The target was a DksA/TraR C4-type zinc finger domain protein from the Patescibacteria group. Its site was a mostly helical surface, rich in lysine and arginine, with some glutamates and a hydrophobic patch near the C-terminus.

Target sequence: MAFDEYKKILEEEKTKLETELAQIAHKNPKDPSDWEPKAPDMNPMMSDQSEMADVFEEMEIQAGLEYQLEERHKKVSAALKRIEDGAYGICSVCKKPIEEKRLKANPIAKNCIKHAVK

The starting design was a 93-residue helical minibinder: GGGSPAEDAVKAKKVIRMIRSILKGLEKGEKLTAAEKIAKLKAVVDGLPEKHKVIAKLFPEAKEQISNKTPESREEAFKYYLNAILEALEASQ

Predicted complex (target, then binder):
């Protein structure tokens, strides 16, 4: 089976995720596989507790988004590695081929539908 | 604890009707946003009988795929997950 279409889809998603992550985070210079969130802009002369509370709420939202994007990036990168290693499209539990319509719906799937619900 | 066999059968029939109604609306050209698709999938999963609650494990991955796809691919993924749940319920009768 040629998985070239899925490889292209996953590579495009990886690039999109890296662009989005670069807007709200940067790579950890000591660990290139890790992303660190950027601090939101803050006025250091803030004296209003309401303004400080708004800034902290924004930091939590941004950290949550960064976490979601990083987790997706890991899953996409792992799927691309499975393509490289020749393991893509094989259920990790039963070792049988994953259904094509499942890969089309969920290109990062590691398990067939039966083992995704067991 | 869990549901009785009679209660599970009633719940399964309700979820099957809900899925078929959603799919029929799509066949008639109903347009749903990503958020509406996710909400309908959540309603389907929340209605599952106790003996089929393991199928709810599909919801996080369905939500992720619907959130990350283009409009056309999103529709296809939505239909895939609805049909996967429908087939699992119909196999159990």
């Amino acid at each position: 089976m040629a998985f070239d279409e899925y490889k292209k889809i996953l590579e495009e998603e990886k690039t999109k995720l890296e662009t989005e992550l670069a807007q709200i985070a940067h790579k950890n210079p000591k660990d290139p596989s890790d992303w660190e969130p950027k601090a939101p802009d803050m006025n250091p002369m803030m004296s209003d507790q309401s303004e400080m509370a708004d800034v902290f709420e924004e930091m939590e939202i941004q950290a949550g988004l960064e976490y979601q994007l990083e987790e997706r990036h890991k899953k996409v990168s792992a799927a691309l590695k499975r393509i490289e290693d020749g393991a893509y499209g094989i259920c990790s539990v039963c070792k049988k081929p994953i259904e094509e319509k499942r890969l089309k719906a969920n290109p990062i799937a590691k398990n067939c539908i039966k083992h995704a619900v067991k | 604890g869990g549901g009785s066999p009679a209660e599970d059968a009633v719940k399964a029939k309700k979820v099957i009707r809900m899925i078929r109604s959603i799919l029929k609306g799509l066949e008639k050209g109903e347009k749903l946003t990503a958020a509406e698709k996710i909400a309908k999938l959540k309603a389907v999963v929340d209605g599952l009988p106790e003996k089929h609650k393991v199928i709810a494990k599909l919801f996080p991955e369905a939500k992720e795929q619907i959130s990350n796809k283009t409009p056309e691919s999103r529709e296809e993924a939505f239909k895939y997950y609805l049909n996967a749940i429908l087939e699992a319920l119909e196999a159990s009768q």

All structures and effects on binding described here came from computed predictions, not laboratory measurements. Each mutant was built on the best design so far, called the template. Target residues are labelled as such, and all others belong to the binder.

The first mutant changed Ile55 to Leu and Glu61 to Asp, both in helix 3. Ile55 had no steady target contact, while Glu61 formed a salt bridge with target Arg102 and a hydrogen bond with target Asn106. The pair was strongly disfavored by the calculation, and no reliable complex emerged. Aspartate is one carbon shorter and may have fallen short of those partners, though Leu55 could also have contributed.

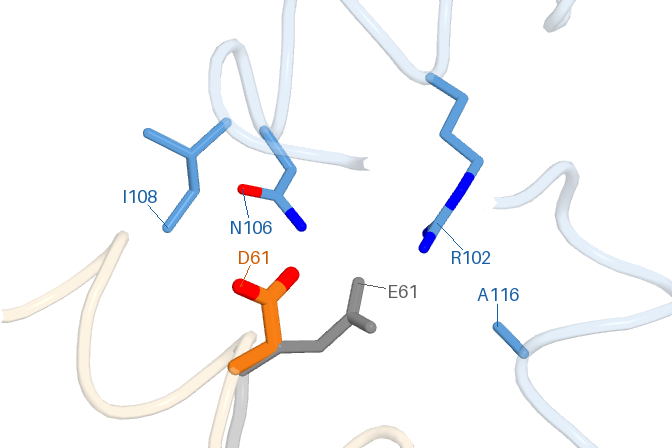
Glu61 to Asp, overlaid on the template's pose near target Arg102 and Asn106, with the old side chain gray, the new one orange and target residues blue. The close-ups each come from a single predicted structure, whose polar contacts are dashed; the text counts only contacts that most of the models share.

Next came Lys57 to Met, Lys69 to Arg and Ala77 to Ile. Lys57, in helix 3, hydrogen-bonded to the backbone of target Lys118. The loop residue Lys69 bonded to the backbone of target Lys104 and rested against target Ala105, which Ala77 grazed from helix 4. This set was predicted to weaken binding. The binder's placement became uncertain, perhaps partly because methionine cannot donate lysine's hydrogen bond.

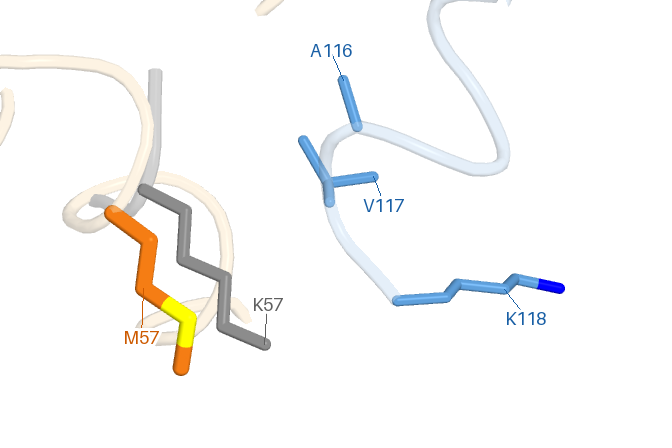
Lys57 to Met, overlaid on the template's pose near target Val117 and Lys118.

Val54 to Phe, Glu64 to His and Glu76 to Ser were tried together. In helix 3, Val54 leaned on target Val117, and Glu64 formed salt bridges with target Arg72 and Lys75. Glu76, in helix 4, had no regular partner. By the model, the mutant was far less likely to bind, and it found no convincing position. Losing a negative charge beside two basic residues was one plausible cause.

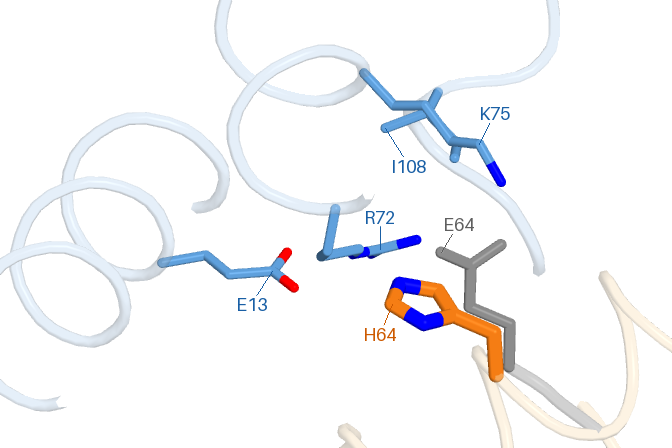
Glu64 to His, overlaid on the template's pose near target Arg72 and Lys75.

Another mutant combined Gln65 to Asn in helix 3 with Glu87 to Asp in helix 4. Gln65 lay against target Asn106 and hydrogen-bonded to it, while Glu87 only brushed target Lys101. The pair was predicted to be beneficial, and both mutations entered the template. Asn65 kept the same interactions and Asp87 made no lasting contact, so the contacts did not explain the gain.

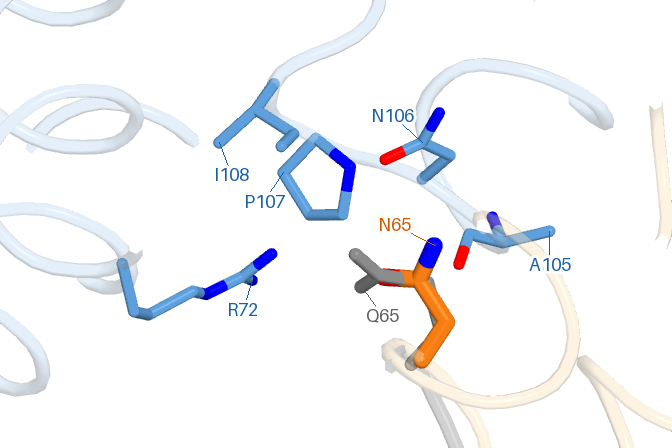
Gln65 to Asn beside target Arg72 and Asn106.

Asn68 to Val altered a loop residue that lightly touched target Glu13 and Arg72. It was predicted to strengthen binding and was carried forward. Valine touched the same residues just as lightly, but Asn65 gained a hydrogen bond to target Arg72. The benefit may have been indirect, with the branched side chain steadying the loop.

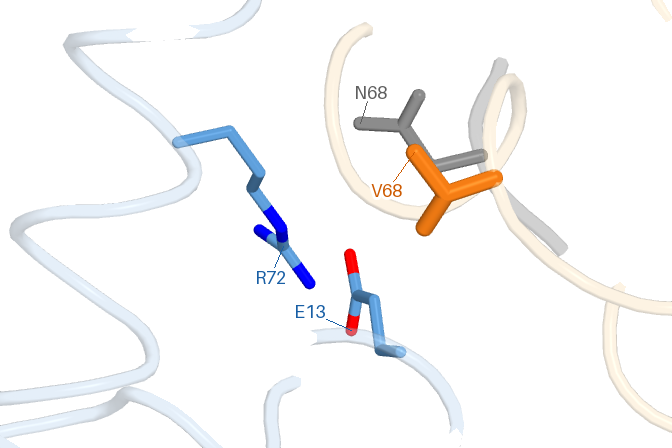
Asn68 to Val beside target Glu13 and Arg72.

Asn65, now hydrogen-bonded to target Arg72 and Asn106, was then changed to Asp. The calculation strongly disfavored this mutation and gave no dependable binding geometry. An acid near arginine might look attractive, but aspartate cannot donate a side-chain hydrogen bond as an amide can, and target Asn106 may have needed that donor.

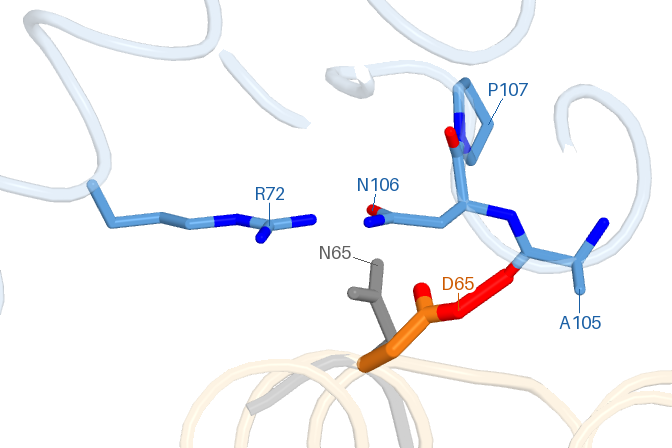
Asn65 to Asp beside target Arg72 and Asn106.

Val54 to His, Asn65 to Met and Lys69 to Asp followed. Val54 sat against target Val117 and Lys118, Asn65 linked target Arg72 and Asn106, and Lys69 bonded to the backbone of target Lys104 and Ala105. The combination was predicted to diminish binding. His54 still met target Val117, and Tyr81 gained a hydrogen bond to target Asn106. However, Met65 touched its partners without hydrogen bonds, and Asp69 lay near target Glu13. Lost polar bonds and charge repulsion probably outweighed the gain.

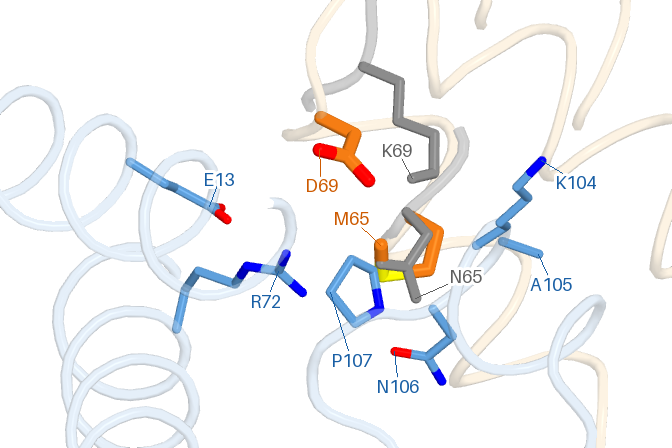
Asn65 to Met and Lys69 to Asp near target Glu13, Arg72 and Asn106.

Asn65 to Gln restored the longer amide at the position contacting target Arg72 and Asn106. It was predicted to be roughly neutral, so the template kept Asn65. Glutamine held on to target Asn106 but lacked the bond to target Arg72. The earlier gain from shortening this residue may therefore have come from the accompanying Asp87, or depended on the original loop.

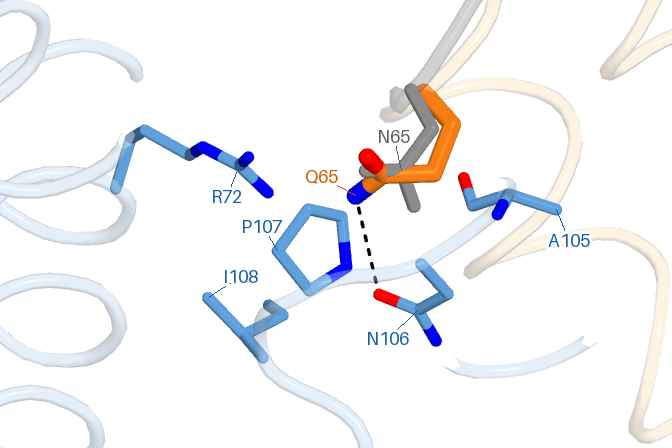
Asn65 to Gln beside target Arg72 and Asn106.

The next set was Lys57 to Ala, Val68 to Ala and Lys69 to Gln. Both lysines bonded to the target's backbone, and Val68 skimmed target Glu13 and Arg72. The mutant was predicted to be strongly deleterious. Ala57 touched target Val117 and Ala68 met target Arg72, while Gln69 retained a backbone bond to target Ala105. The bonds to target Lys118 and Lys104 were gone, and the small alanine contacts apparently could not compensate.

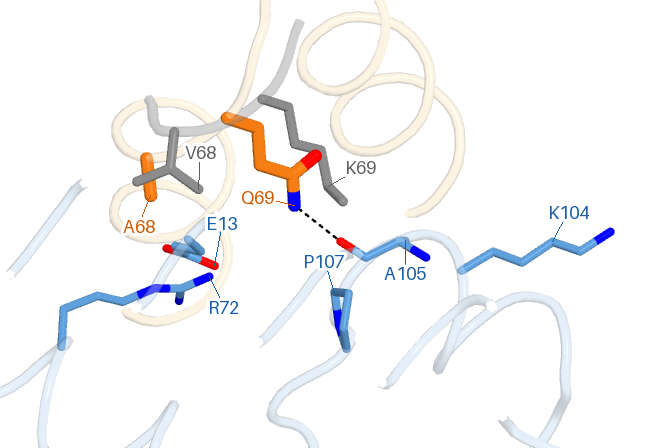
Lys69 to Gln and Val68 to Ala near target Arg72, Lys104 and Ala105.

Ile55 to Asn changed a residue that only just reached target Val117. Predicted binding weakened sharply, and the model could not place the binder with confidence. So faint a contact hardly explained this. Isoleucine may instead have supported the binder's own fold, a role poorly suited to polar asparagine.

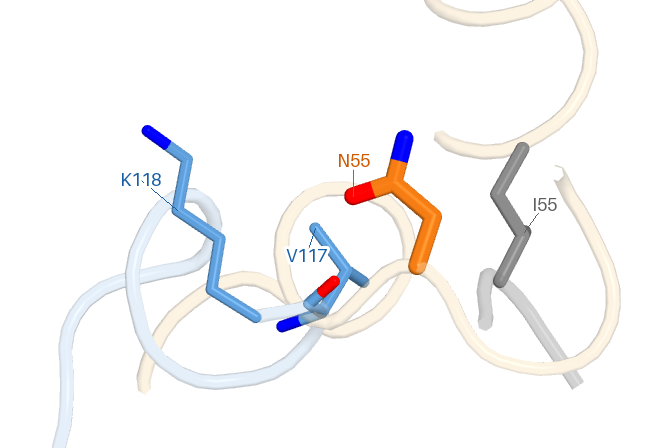
Ile55 to Asn, overlaid on the template's pose near target Val117 and Lys118.

Val68 to Trp was paired with Tyr80 to Gln. Val68 made only glancing contacts, whereas Tyr80, in helix 4, lay across target Lys101, Arg102 and Ala105. The model rated this mutant much less likely to bind and produced no trustworthy complex. Glutamine lacks a broad ring to cover the long basic side chains, and tryptophan may have crowded the loop. Either could have been responsible.

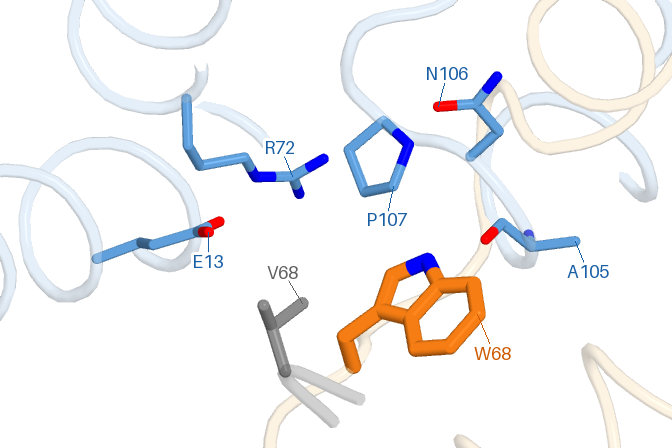
Val68 to Trp, overlaid on the template's pose near target Glu13 and Arg72.

Then came Val54 to Pro, Asn65 to Gln and Ser73 to Arg. Val54 contacted target Val117 and Lys118, Asn65 bonded to target Arg72 and Asn106, and Ser73 in helix 4 had no consistent partner. The calculation favored the trio, which became the template. Pro54 only grazed target Val117, Gln65 kept the hydrogen bonds, and Arg73 reached target Ile9. Arginine's length may have extended the interface, although its effect was not isolated.

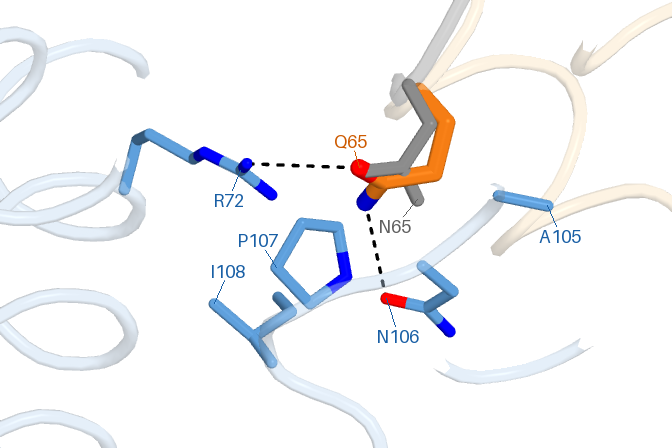
Asn65 to Gln among target Arg72, Asn106 and Ile108.

Glu76 to Ile, Ala84 to Val and Asp87 to Glu all lay in helix 4. Glu76 brushed target Lys104, Ala84 scarcely reached target Ile113, and Asp87 had no stable contact. Together they were predicted to boost binding, and all were kept. Ile76 settled against target Lys104 and Ala105, and Val84 against target Ile113, while Glu87 remained unengaged. Elsewhere, Leu58 added target Ala116, Arg73 paired with target Glu13, and Lys69 traded its backbone bonds for a salt bridge with target Glu20. Fuller hydrophobic packing and the new charge pairs both plausibly helped.

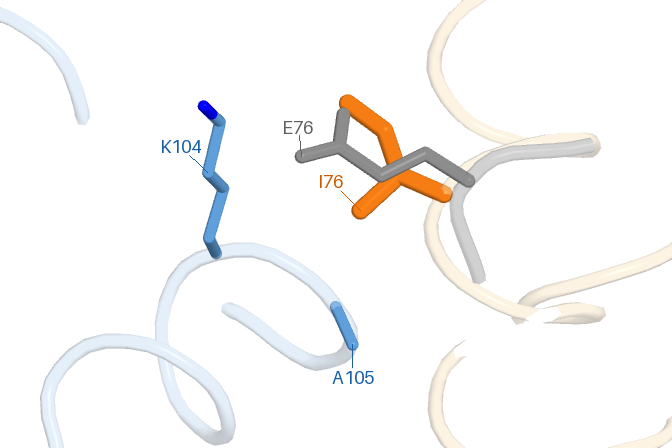
Glu76 to Ile beside target Lys104 and Ala105.

Gln65 to Asn again shortened the amide bonded to target Arg72 and Asn106. Predicted binding was essentially unchanged, and Gln65 stayed. Asparagine made the same hydrogen bonds. Thr70 gained one to target Lys16, while Tyr81 lost one to target Asn106. Either amide length seemed acceptable here.

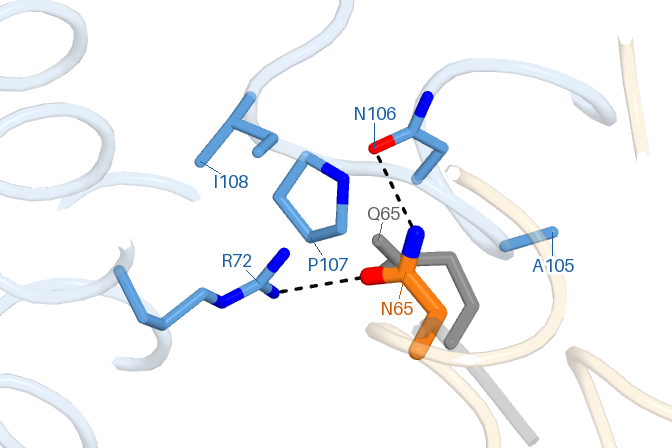
Gln65 to Asn among target Arg72, Asn106 and Ile108.

Another mutant carried Pro54 to Phe, Lys57 to Asp and Ala77 to Val. Pro54 and Ala77 lightly touched target Val117 and Ala105, respectively. Lys57 lay along target Val117 and Lys118, bonding to the latter's backbone. The changes were predicted to diminish binding greatly, leaving no well-defined complex. Aspartate could not supply that bond and may have been repelled by the target's terminal carboxylate, though the two bulkier residues could also have interfered.

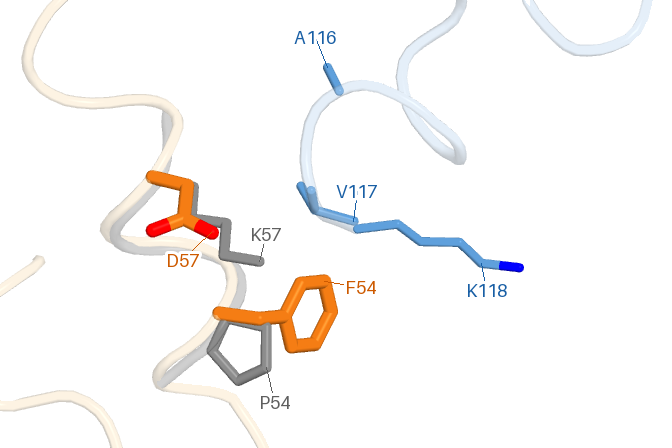
Lys57 to Asp and Pro54 to Phe, overlaid on the template's pose near target Val117 and Lys118.

Glu61 to Gln, Glu64 to Tyr and Tyr80 to Trp were also combined. Glu61 paired with target Arg102, Glu64 with target Arg72 and Lys75, and Tyr80 covered target Lys101, Arg102 and Ala105. This mutant was heavily disfavored by the calculation, and its docking was uncertain. Removing two acids from a basic surface was a likely cause, which left the larger ring's own effect unknown.

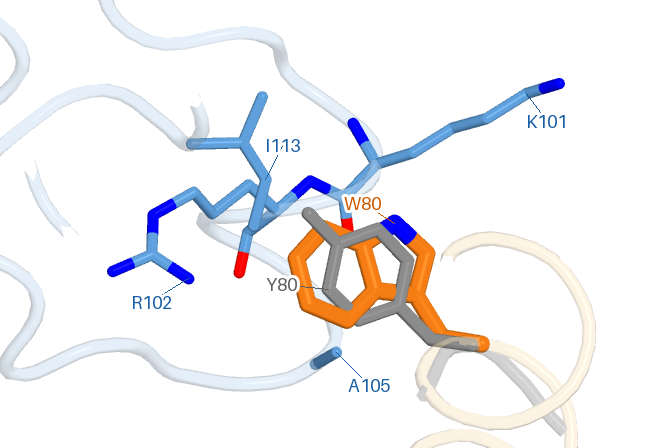
Tyr80 to Trp, overlaid on the template's pose near target Lys101, Arg102 and Ala105.

Lys57 to Ala came with Leu58 to Lys and Lys69 to Arg. Lys57 held the target's C-terminus, neighbouring Leu58 nestled among target Ile113, Ala116 and Val117, and Lys69 paired with target Glu20. The result was predicted to be highly deleterious. Arg69 preserved the salt bridge, but Ala57 lost steady contact and Arg73 gave up its pairing with target Glu13. Lys58 engaged only target Ile113, through packing and a backbone hydrogen bond. A charge in the hydrophobic patch, together with the loss of Lys57, probably loosened this end of the interface.

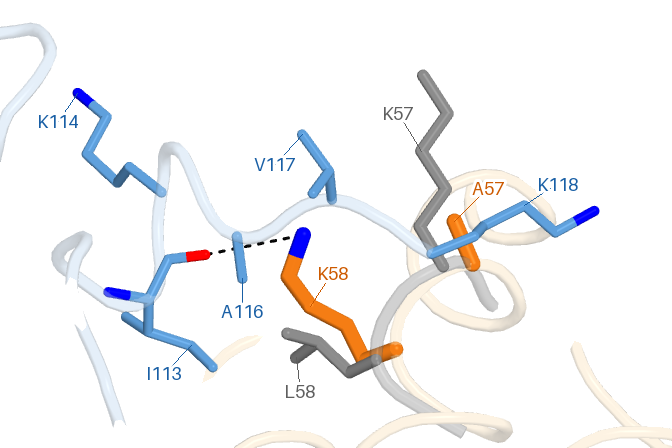
Leu58 to Lys and Lys57 to Ala near target Ile113, Ala116, Val117 and Lys118.

The best design overall was the template that gained Ile76 and Val84. It also differed from the start at Pro54, Val68 and Arg73, while positions 65 and 87 had returned to their original residues. By the model, it was far more likely to bind than the starting design, and its interface was predicted with confidence.

Its sequence was: GGGSPAEDAVKAKKVIRMIRSILKGLEKGEKLTAAEKIAKLKAVVDGLPEKHKPIAKLFPEAKEQISVKTPERREIAFKYYLNVILEALEASQ

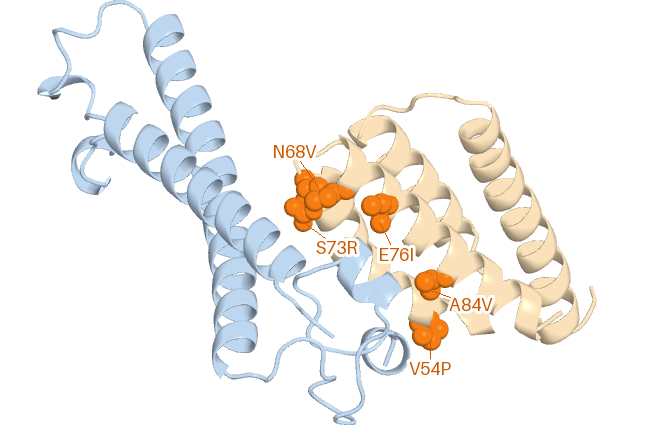
The final complex, with the target pale blue, the binder pale orange and side chains that differ from the start as orange spheres.

Against this target, the predictions favored a binder that presented helices 3 and 4, with charges matched to the site. Glutamates at 61 and 64 faced target Arg102, Arg72 and Lys75, while Lys69 and Arg73 met target Glu20 and Glu13. Position 65 suited a neutral amide, either Gln or Asn, beside target Asn106, and Lys57 supplied a hydrogen bond to the target's C-terminal residue. The favored packing came from Leu58 and Val84 around target Ile113, and from Ile76 and the Tyr80 ring around target Ala105.

The clearest things to avoid, each disfavored by the calculation on its own, were Asp at 65 and Asn at 55. Evidence from combined mutations also argued against shortening or neutralizing the interface glutamates, replacing Lys57 or Tyr80, putting a charge at 58 or an acid at 69, and placing bulky aromatic side chains at 54 or 68.